A minibinder for a RimI-family acetyltransferase

The surface this binder covers runs from a helical patch across a row of strands and into the neighbouring loops. It mixes leucine, methionine and aromatic side chains with charged and polar ones. It belongs to a Chromobacteriaceae protein classed with ribosomal protein S18 acetylase RimI and related acetyltransferases.

Target sequence: MLDLRRATLADLPALLRLVNRAYRPAQGEGGWTHESALLRGERINLDQLSALVAGSGEVWLGGRAGVLLACVYVEPGPDYGYVGMLAVEPACQDGGLGSAMLACAEARLRDVHGLSLARMSVISARPELRAFYLRRGYQPTGERLPFPMDAGAGRLLQPGLALEVLQKPLIS

Starting binder, 71 residues: MKYSEKEKKALELMYQYAESEDEKEKLRLFKEIMKLAREIGSNLATLIRAAMIEGLPFPPEIKELLDEANK

Co-folded model of the target and the binder:
């Protein structure tokens, strides 16, 4: 049975390990070989993760038999809630953990924080992740932030790379 | 100009974050950026959160636009 609970600072080492394992660059197209365009962002570190856990948002953990298997971050705002940092232990991805964590996040935003809209961002290089969210009722907002096409190293850049915002109405 | 004053400030802080090598300054900027993103209602705030939390890269084109707007 999946055990859901809010993270505390005591969870930080295990949480950081989970996030790092789940967010490894994909072995598919456009992976880490586009380093100059994709690596300007930094992986979250322990102090920053501590700030998220101790801050205005919530990190929720999913586990079984005392083993941490999944997490998600929710941040309520004035008009909508942000959902991110959805991570699932790679060995457990067939068990529906991603859907369960997402539903947990949505319930927090809807039922505890009184919000009627959730938003998240996906990168165009991850079409399977985008499809996962679309199947869960997320829809494109139409907002896209394209990465610039740098002519200097042309062959190394992935054309059409963009950040996209998805959103979902939260209905009780 | 496409961005509000709060949005321009958030993007400037993100640029300072990307350029900094001081871990104490980076943590301060991280917290300030996340706080400011909560005050911004546009989709840019969602993109900012994704960059800061999930390590997605910050597009260089926005830096160029901010540099021009701040002259």
């Amino acid at each position: 049975m999946l055990d859901l609970r809010r993270a505390t600072l005591a969870d930080l080492p295990a949480l950081l390990r989970l996030v790092n394992r789940a967010y490894r660059p994909a072995q598919g197209e456009g992976g880490w070989t586009h380093e100059s365009a994709l690596l300007r962002g930094e992986r979250i570190n322990l102090d920053q993760l501590s700030a998220l856990v101790a801050g205005s948002g919530e990190v929720w953990l999913g586990g079984r038999a005392g083993v941490l298997l999944a997490c998600v971050y929710v941040e309520p705002g004035p008009d909508y809630g942000y959902v991110g940092m959805l991570a699932v232990e790679p060995a457990c991805q067939d068990g529906g953990l991603g859907s369960a964590m997402l539903a947990c996040a949505e319930a927090r935003l809807r039922d505890v924080h009184g919000l009627s809209l959730a938003r998240m961002s996906v990168i165009s290089a991850r079409p399977e992740l985008r499809a996962f969210y679309l199947r869960r009722g997320y829809q494109p907002t139409g907002e896209r932030l394209p990465f610039p096409m740098d002519a200097g190293a042309g062959r190394l850049l992935q054309p059409g790379l963009a950040l996209e915002v998805l959103q979902k109405p939260l209905i009780s | 100009m496409k961005y509000s004053e709060k949005e321009k400030k958030a993007l400037e802080l993100m640029y300072q974050y990307a350029e900094s090598e001081d871990e104490k300054e980076k943590l301060r900027l991280f917290k300030e950026i996340m706080k400011l993103a909560r005050e911004i209602g546009s989709n840019l705030a969602t993109l900012i959160r994704a960059a800061m939390i999930e390590g997605l890269p910050f597009p260089p084109e926005i830096k160029e636009l901010l540099d021009e707007a701040n002259k």

All structures and binding effects described here come from prediction, and none from experiment.

At the start, the binder's second helix lays L27 and F30 against the target helix bearing D47, Q48, A51 and L52. Its third helix crosses the strands, presenting T46, L47, R49 and I53, and its fourth lies by target L145, F147 and P148. Each round mutates the template, meaning the best design so far.

Round 1 changes R to K at position 38 and A to N at position 50. The variant ranks lower than the starting design, which remains the template. The lysine keeps the arginine's hydrogen bond to target S56 but loses its salt bridge to target E75. The asparagine hydrogen-bonds to target S121, which the alanine only grazes. The lost charge pair or the cost of burying an amide could be responsible.

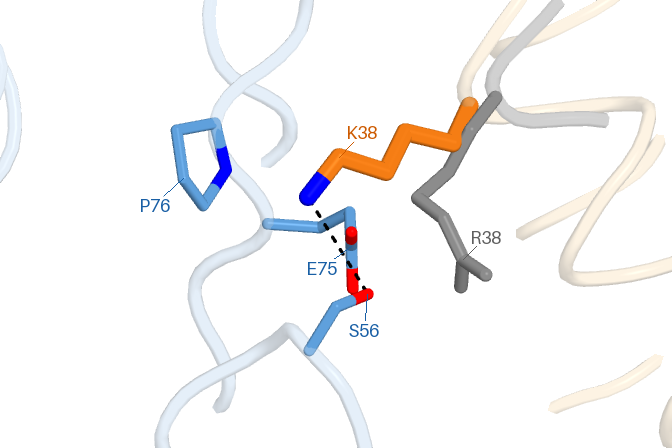
R to K at position 38 is shown with the old side chain in gray, the new in orange, and target S56, E75 and P76 in blue. Only one of the repeated predictions is pictured each time, with dashes for its possible hydrogen bonds; the text goes by what most predictions agree on, which may be fewer bonds.

Round 2 brings M to F at position 34 and E to T at position 61. This pair outperforms the template in silico and is carried forward. The phenylalanine rests on target L52, which the methionine hardly reaches. The threonine keeps the glutamate's contact with target P148, adds L145 and hydrogen-bonds to the backbone of P146. A broad ring and a short hydroxyl-bearing side chain may each fit more closely, though their contributions cannot be separated.

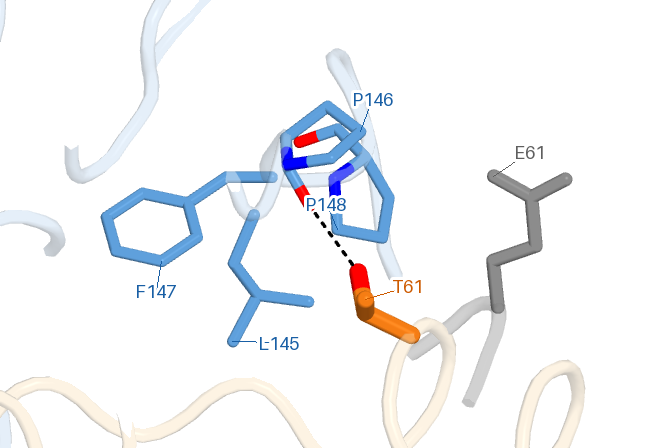
E to T at position 61 appears beside target L145, P146, F147 and P148.

Round 3 combines K to R at position 26, F to L at position 30 and I to L at position 53. By the model, the variant is far less likely to bind, and it cannot be placed reliably on the target. In the template, K26 only brushes target E42, whereas F30 covers target Q48 and L52, and I53 sits among target L52, Y73, Y82 and M85. Leucine keeps both sites hydrophobic, so shape may matter here as well.

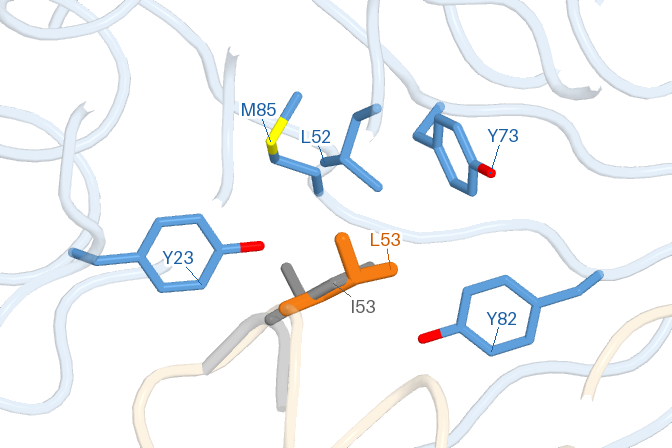
I to L at position 53 is drawn with target Y23, L52, Y73, Y82 and M85.

In round 4 the mutations are L to Q at position 27, I to F at position 40 and P to F at position 60. The result ranks far lower, with no dependable binding geometry. The template's L27 lies against target D47 and Q48, its I40 backbone bonds to target Y80, and its P60 meets target A151. Lost leucine packing or crowding by the new rings is plausible, but there are no new contacts to examine.

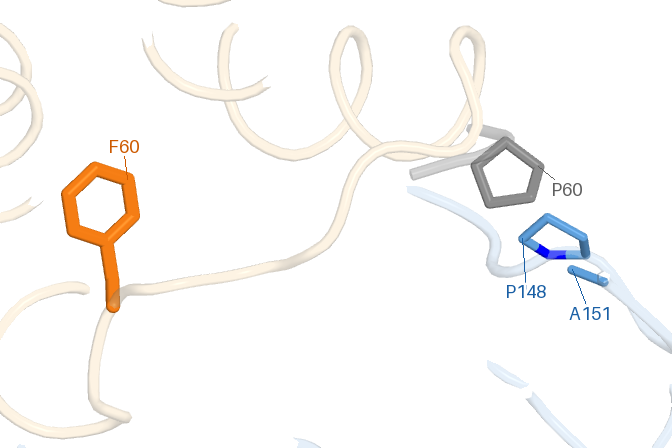
P to F at position 60 is shown near target P148 and A151, with the variant laid onto the template's pose.

Round 5 tries R to V at position 49 and P to E at position 57. Together they are expected to reduce affinity greatly. The arginine forms a salt bridge with target E75, hydrogen-bonds to Y80 and leans on Y82; valine keeps only the last contact. The glutamate gives up the proline's contact with target G41 and finds no lasting partner. Removing the arginine's polar links is a likely part of the cost.

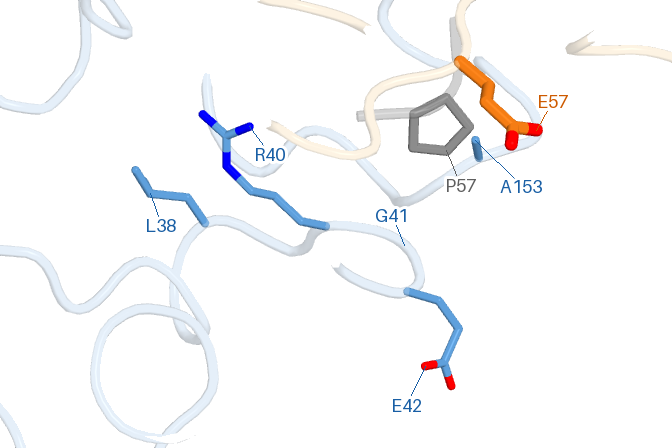
P to E at position 57 is seen with target L38, R40, G41, E42 and A153.

Round 6 introduces R to F at position 38 and L to F at position 56. The variant is far inferior by the score. Binder F38 lies against target E75, P76 and G77, but a phenyl ring cannot replace the salt bridge to E75 or the hydrogen bond to S56. Binder F56 retains target I123 and L163 while losing F147. Aromatic bulk seems a poor exchange at one site or both.

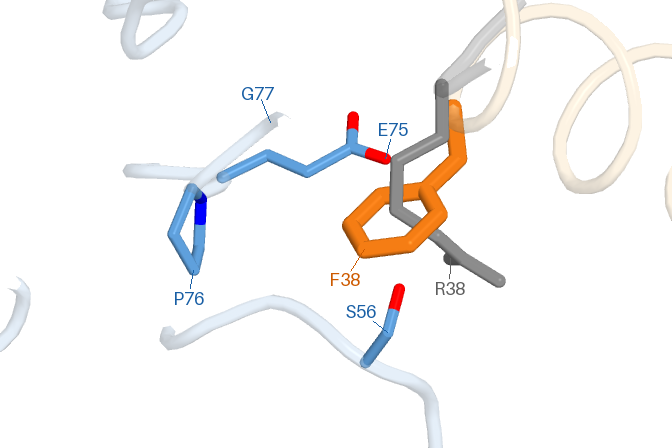
R to F at position 38 is drawn beside target S56, E75, P76 and G77.

Round 7 alters the binder's fourth helix with P to A at position 59, I to M at position 62 and E to K at position 64. The design ranks higher and becomes the template. None of the old residues holds a persistent target contact, and of the new ones only methionine skims target L145. The contacts do not explain the gain; an effect on the helix itself is possible.

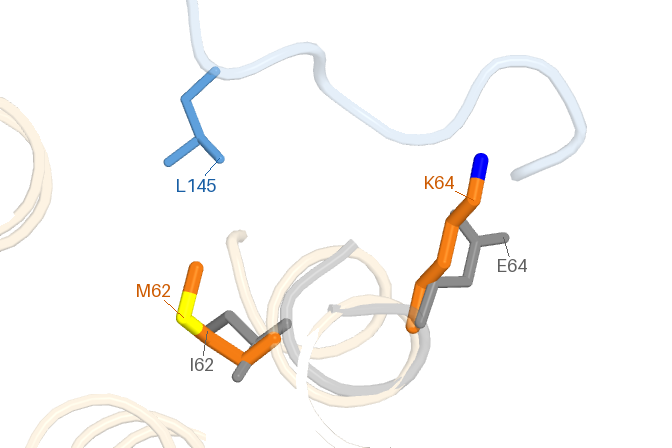
I to M at position 62 and E to K at position 64 are shown with target L145.

Round 8 pairs M to R at position 1 with N to K at position 43. The pair is expected to enhance affinity, and both mutations join the template. Binder R1 just reaches target E143. The lysine gives up the asparagine's hydrogen bond to target R119 but extends its packing from E143 and V165 to R119 and T141. Binder R49 also regains its salt bridge to target E75. These gains may outweigh the lysine's closeness to the like charge of target R119.

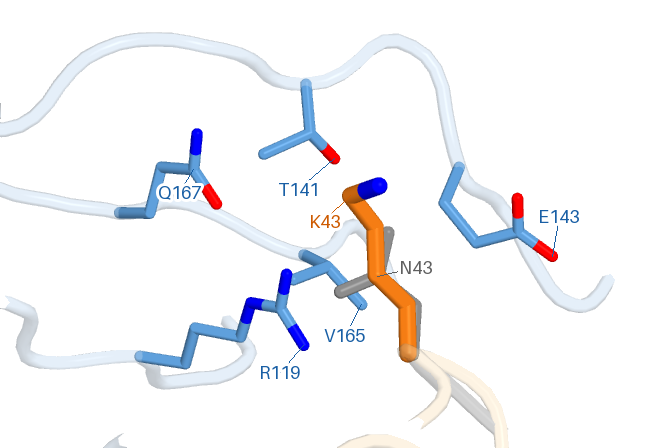
N to K at position 43 appears among target R119, T141, E143, V165 and Q167.

Round 9 makes T to M at position 46 and G to R at position 55. The variant underperforms by a wide margin in silico. The methionine reaches target Y80 and S121 but leaves V165. The arginine makes a salt bridge and a hydrogen bond with target E42, to which the glycine bonds backbone to backbone. Meanwhile the binder shifts, and its G41 and K43 lose touch with target R119. The longer side chains may win their contacts at the expense of the overall fit.

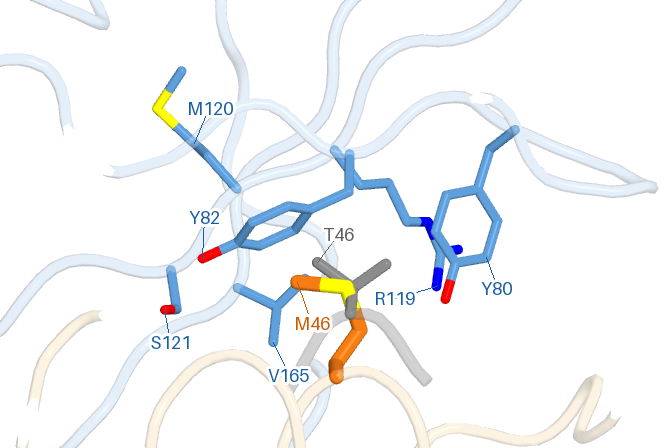
T to M at position 46 is shown with target Y80, Y82, R119, M120, S121 and V165.

Round 10 tests F to Q at position 30, G to W at position 41 and K to N at position 43. The model finds binding far less likely and offers no trustworthy arrangement. In the template, F30 covers target Q48, A51 and L52, while the G41 backbone and K43 both meet target R119. Earlier templates dock with N43, so suspicion falls mainly on the lost phenyl ring or the bulky tryptophan in the loop.

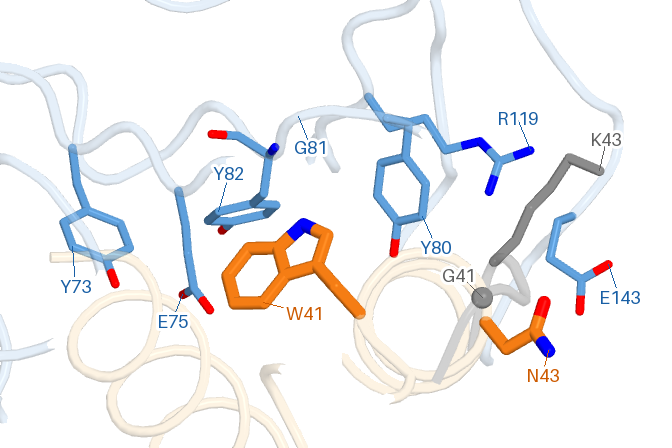
K to N at position 43 and G to W at position 41 are laid onto the template's pose near target E75, Y80, Y82, R119 and E143.

Round 11 combines F to L at position 30, I to T at position 53 and E to Y at position 54. This design ranks far lower, and its placement is uncertain. The template's F30 and I53 share target L52, and its E54 hydrogen-bonds to target Y23. Thinning the hydrophobic cover over L52 would be consistent with round 3, although the tyrosine may also contribute.

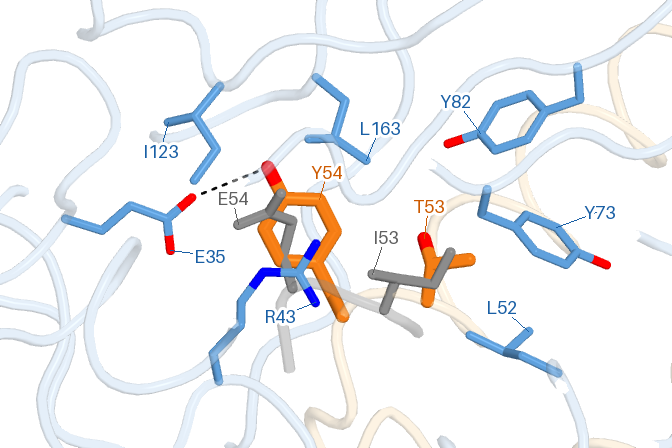
E to Y at position 54 and I to T at position 53 are drawn with target E35, R43, L52, Y73, Y82, I123 and L163.

Round 12 makes F to M at position 34, R to L at position 49 and L to V at position 56. By the score, it is far inferior to the template. The methionine only grazes target L52, the leucine lacks the arginine's links to target E75 and Y80, and the valine falls short of target I123. Each mutation gives something up, and the loss at position 49 echoes round 5.

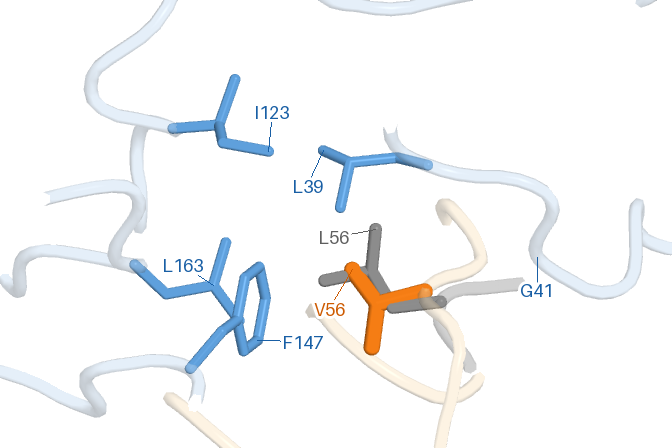
L to V at position 56 appears with target L39, G41, I123, F147 and L163.

In round 13 the mutations are E to Q at position 23 and F to Y at position 30. A large reduction in affinity is expected. Binder position 23 is at the fringe of the interface either way. The tyrosine keeps target A51 and L52 but loses Q48, as does binder L27. The added hydroxyl may disturb a close fit against the target helix, though it is not tested alone.

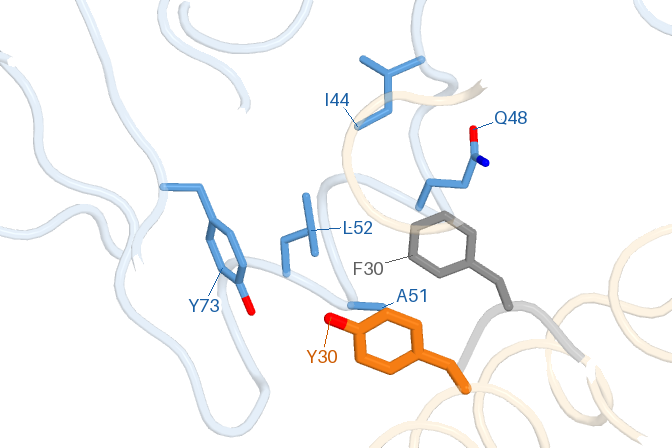
F to Y at position 30 is shown beside target I44, Q48, A51, L52 and Y73.

Round 14 brings Y to F at position 17, R to K at position 38 and K to N at position 43. In silico, the variant underperforms heavily. Without a hydroxyl, binder position 17 loses its hydrogen bond to target Q48. Position 38 moves from target S56 to E75, and binder R49 loses its bond to target Y80. The asparagine hydrogen-bonds to target R119 and T141, apparently without compensating.

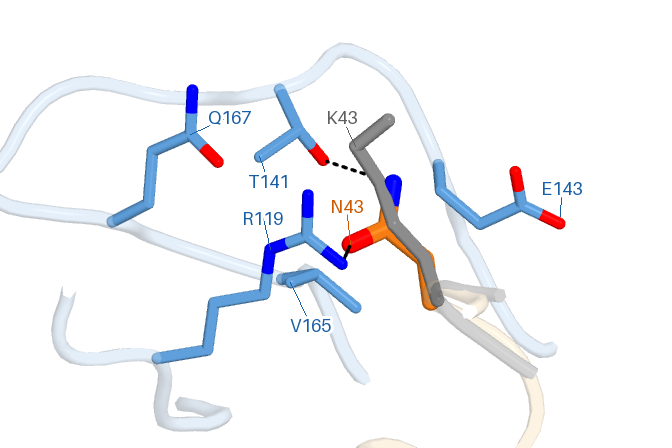
K to N at position 43 is drawn among target R119, T141, E143, V165 and Q167.

Round 15 tries L to K at position 47 and E to R at position 54. The design ranks lower. The lysine forms a salt bridge with target E143 and trades packing against L145 for a bond to its backbone. The arginine leaves target Y23 and pairs with target E35, but comes close to the positive target R43. Burying charge and losing the leucine's fit may cost more than the new pairs return.

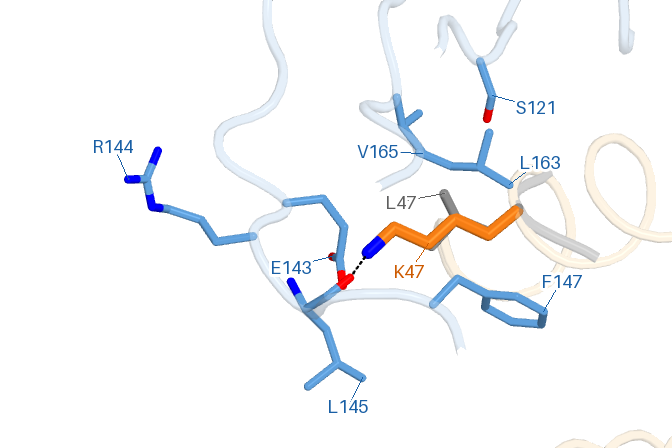
L to K at position 47 is seen with target E143, L145, F147, L163 and V165.

Round 16 changes A to Y at position 51 and L to I at position 56. The model rates this variant less likely to bind. The tyrosine gains a seat on target L145 and L163, but the isoleucine leaves the leucine's site among target I123, F147 and L163. Binder T61 also loses target L145 and P146, suggesting that the new packing displaces useful contacts.

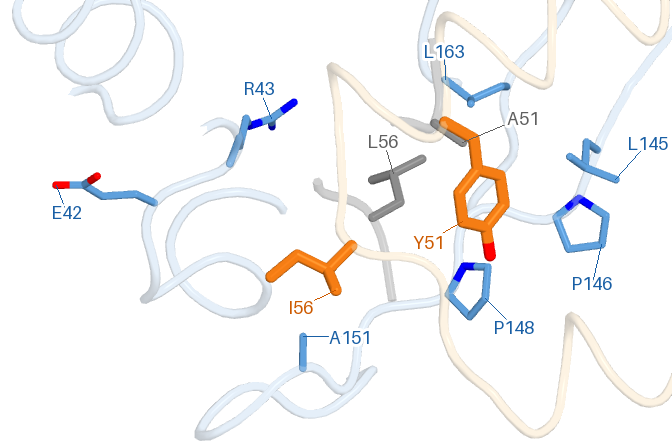
L to I at position 56 and A to Y at position 51 are shown near target L145, P146, P148 and L163.

Round 17 combines E to S at position 23, T to I at position 46 and P to E at position 57. The variant is inferior by the score. The isoleucine keeps the threonine's partners and adds target Y80 and S121. The serine loses a faint contact with target N45, and the glutamate only skims target R40, G41 and F147. These contacts offer no clear reason for the decline.

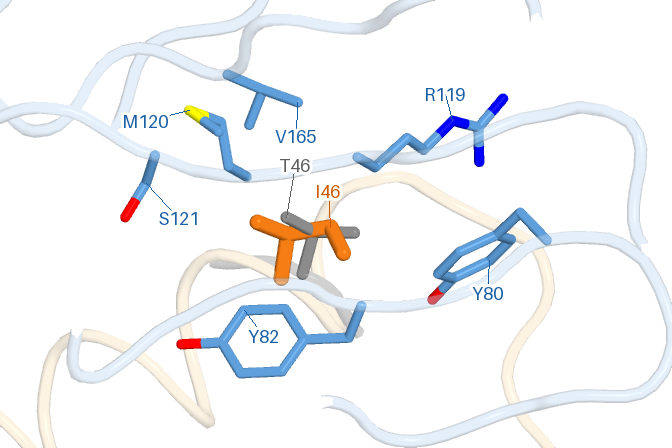
T to I at position 46 appears with target Y80, Y82, R119, M120, S121 and V165.

The best design is the template from round 8, carrying the mutations of rounds 2, 7 and 8. It ranks far higher than the start, and its interface is predicted with confidence.

Final sequence: RKYSEKEKKALELMYQYAESEDEKEKLRLFKEIFKLAREIGSKLATLIRAAMIEGLPFAPTMKKLLDEANK

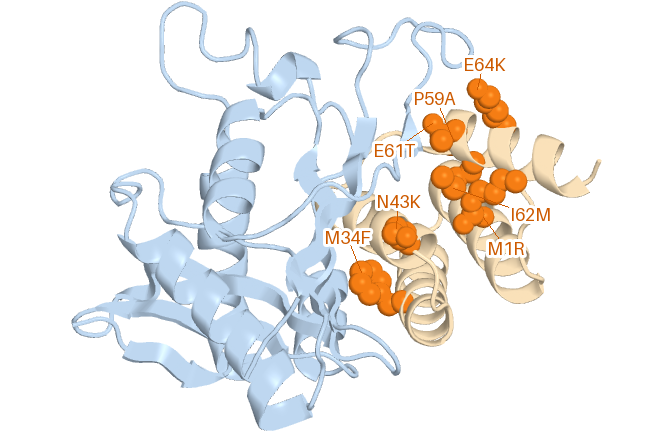
The whole final complex shows the target in pale blue and the binder in pale orange, with side chains that differ from the start as orange spheres.

Because every round changes several residues, the preferences at single positions are inferences. The predictions favor closely fitted hydrophobic side chains: binder F30, F34 and I53 around target L52, binder L27 on the same target helix, and binder L47 and L56 around target L163. Among polar residues, they favor binder R49 facing target E75 and Y80, with binder R38, Y17 and E54 facing target S56, Q48 and Y23 respectively. They also favor threonine at binder positions 46 and 61, lysine at 43 and glycine at 41 and 55. They disfavor variants that shrink the residue at position 30 or make it polar, replace the arginines at 38 or 49, reshape the side chains at 53 or 56, or load the loops with bulk, even when new contacts appear in return.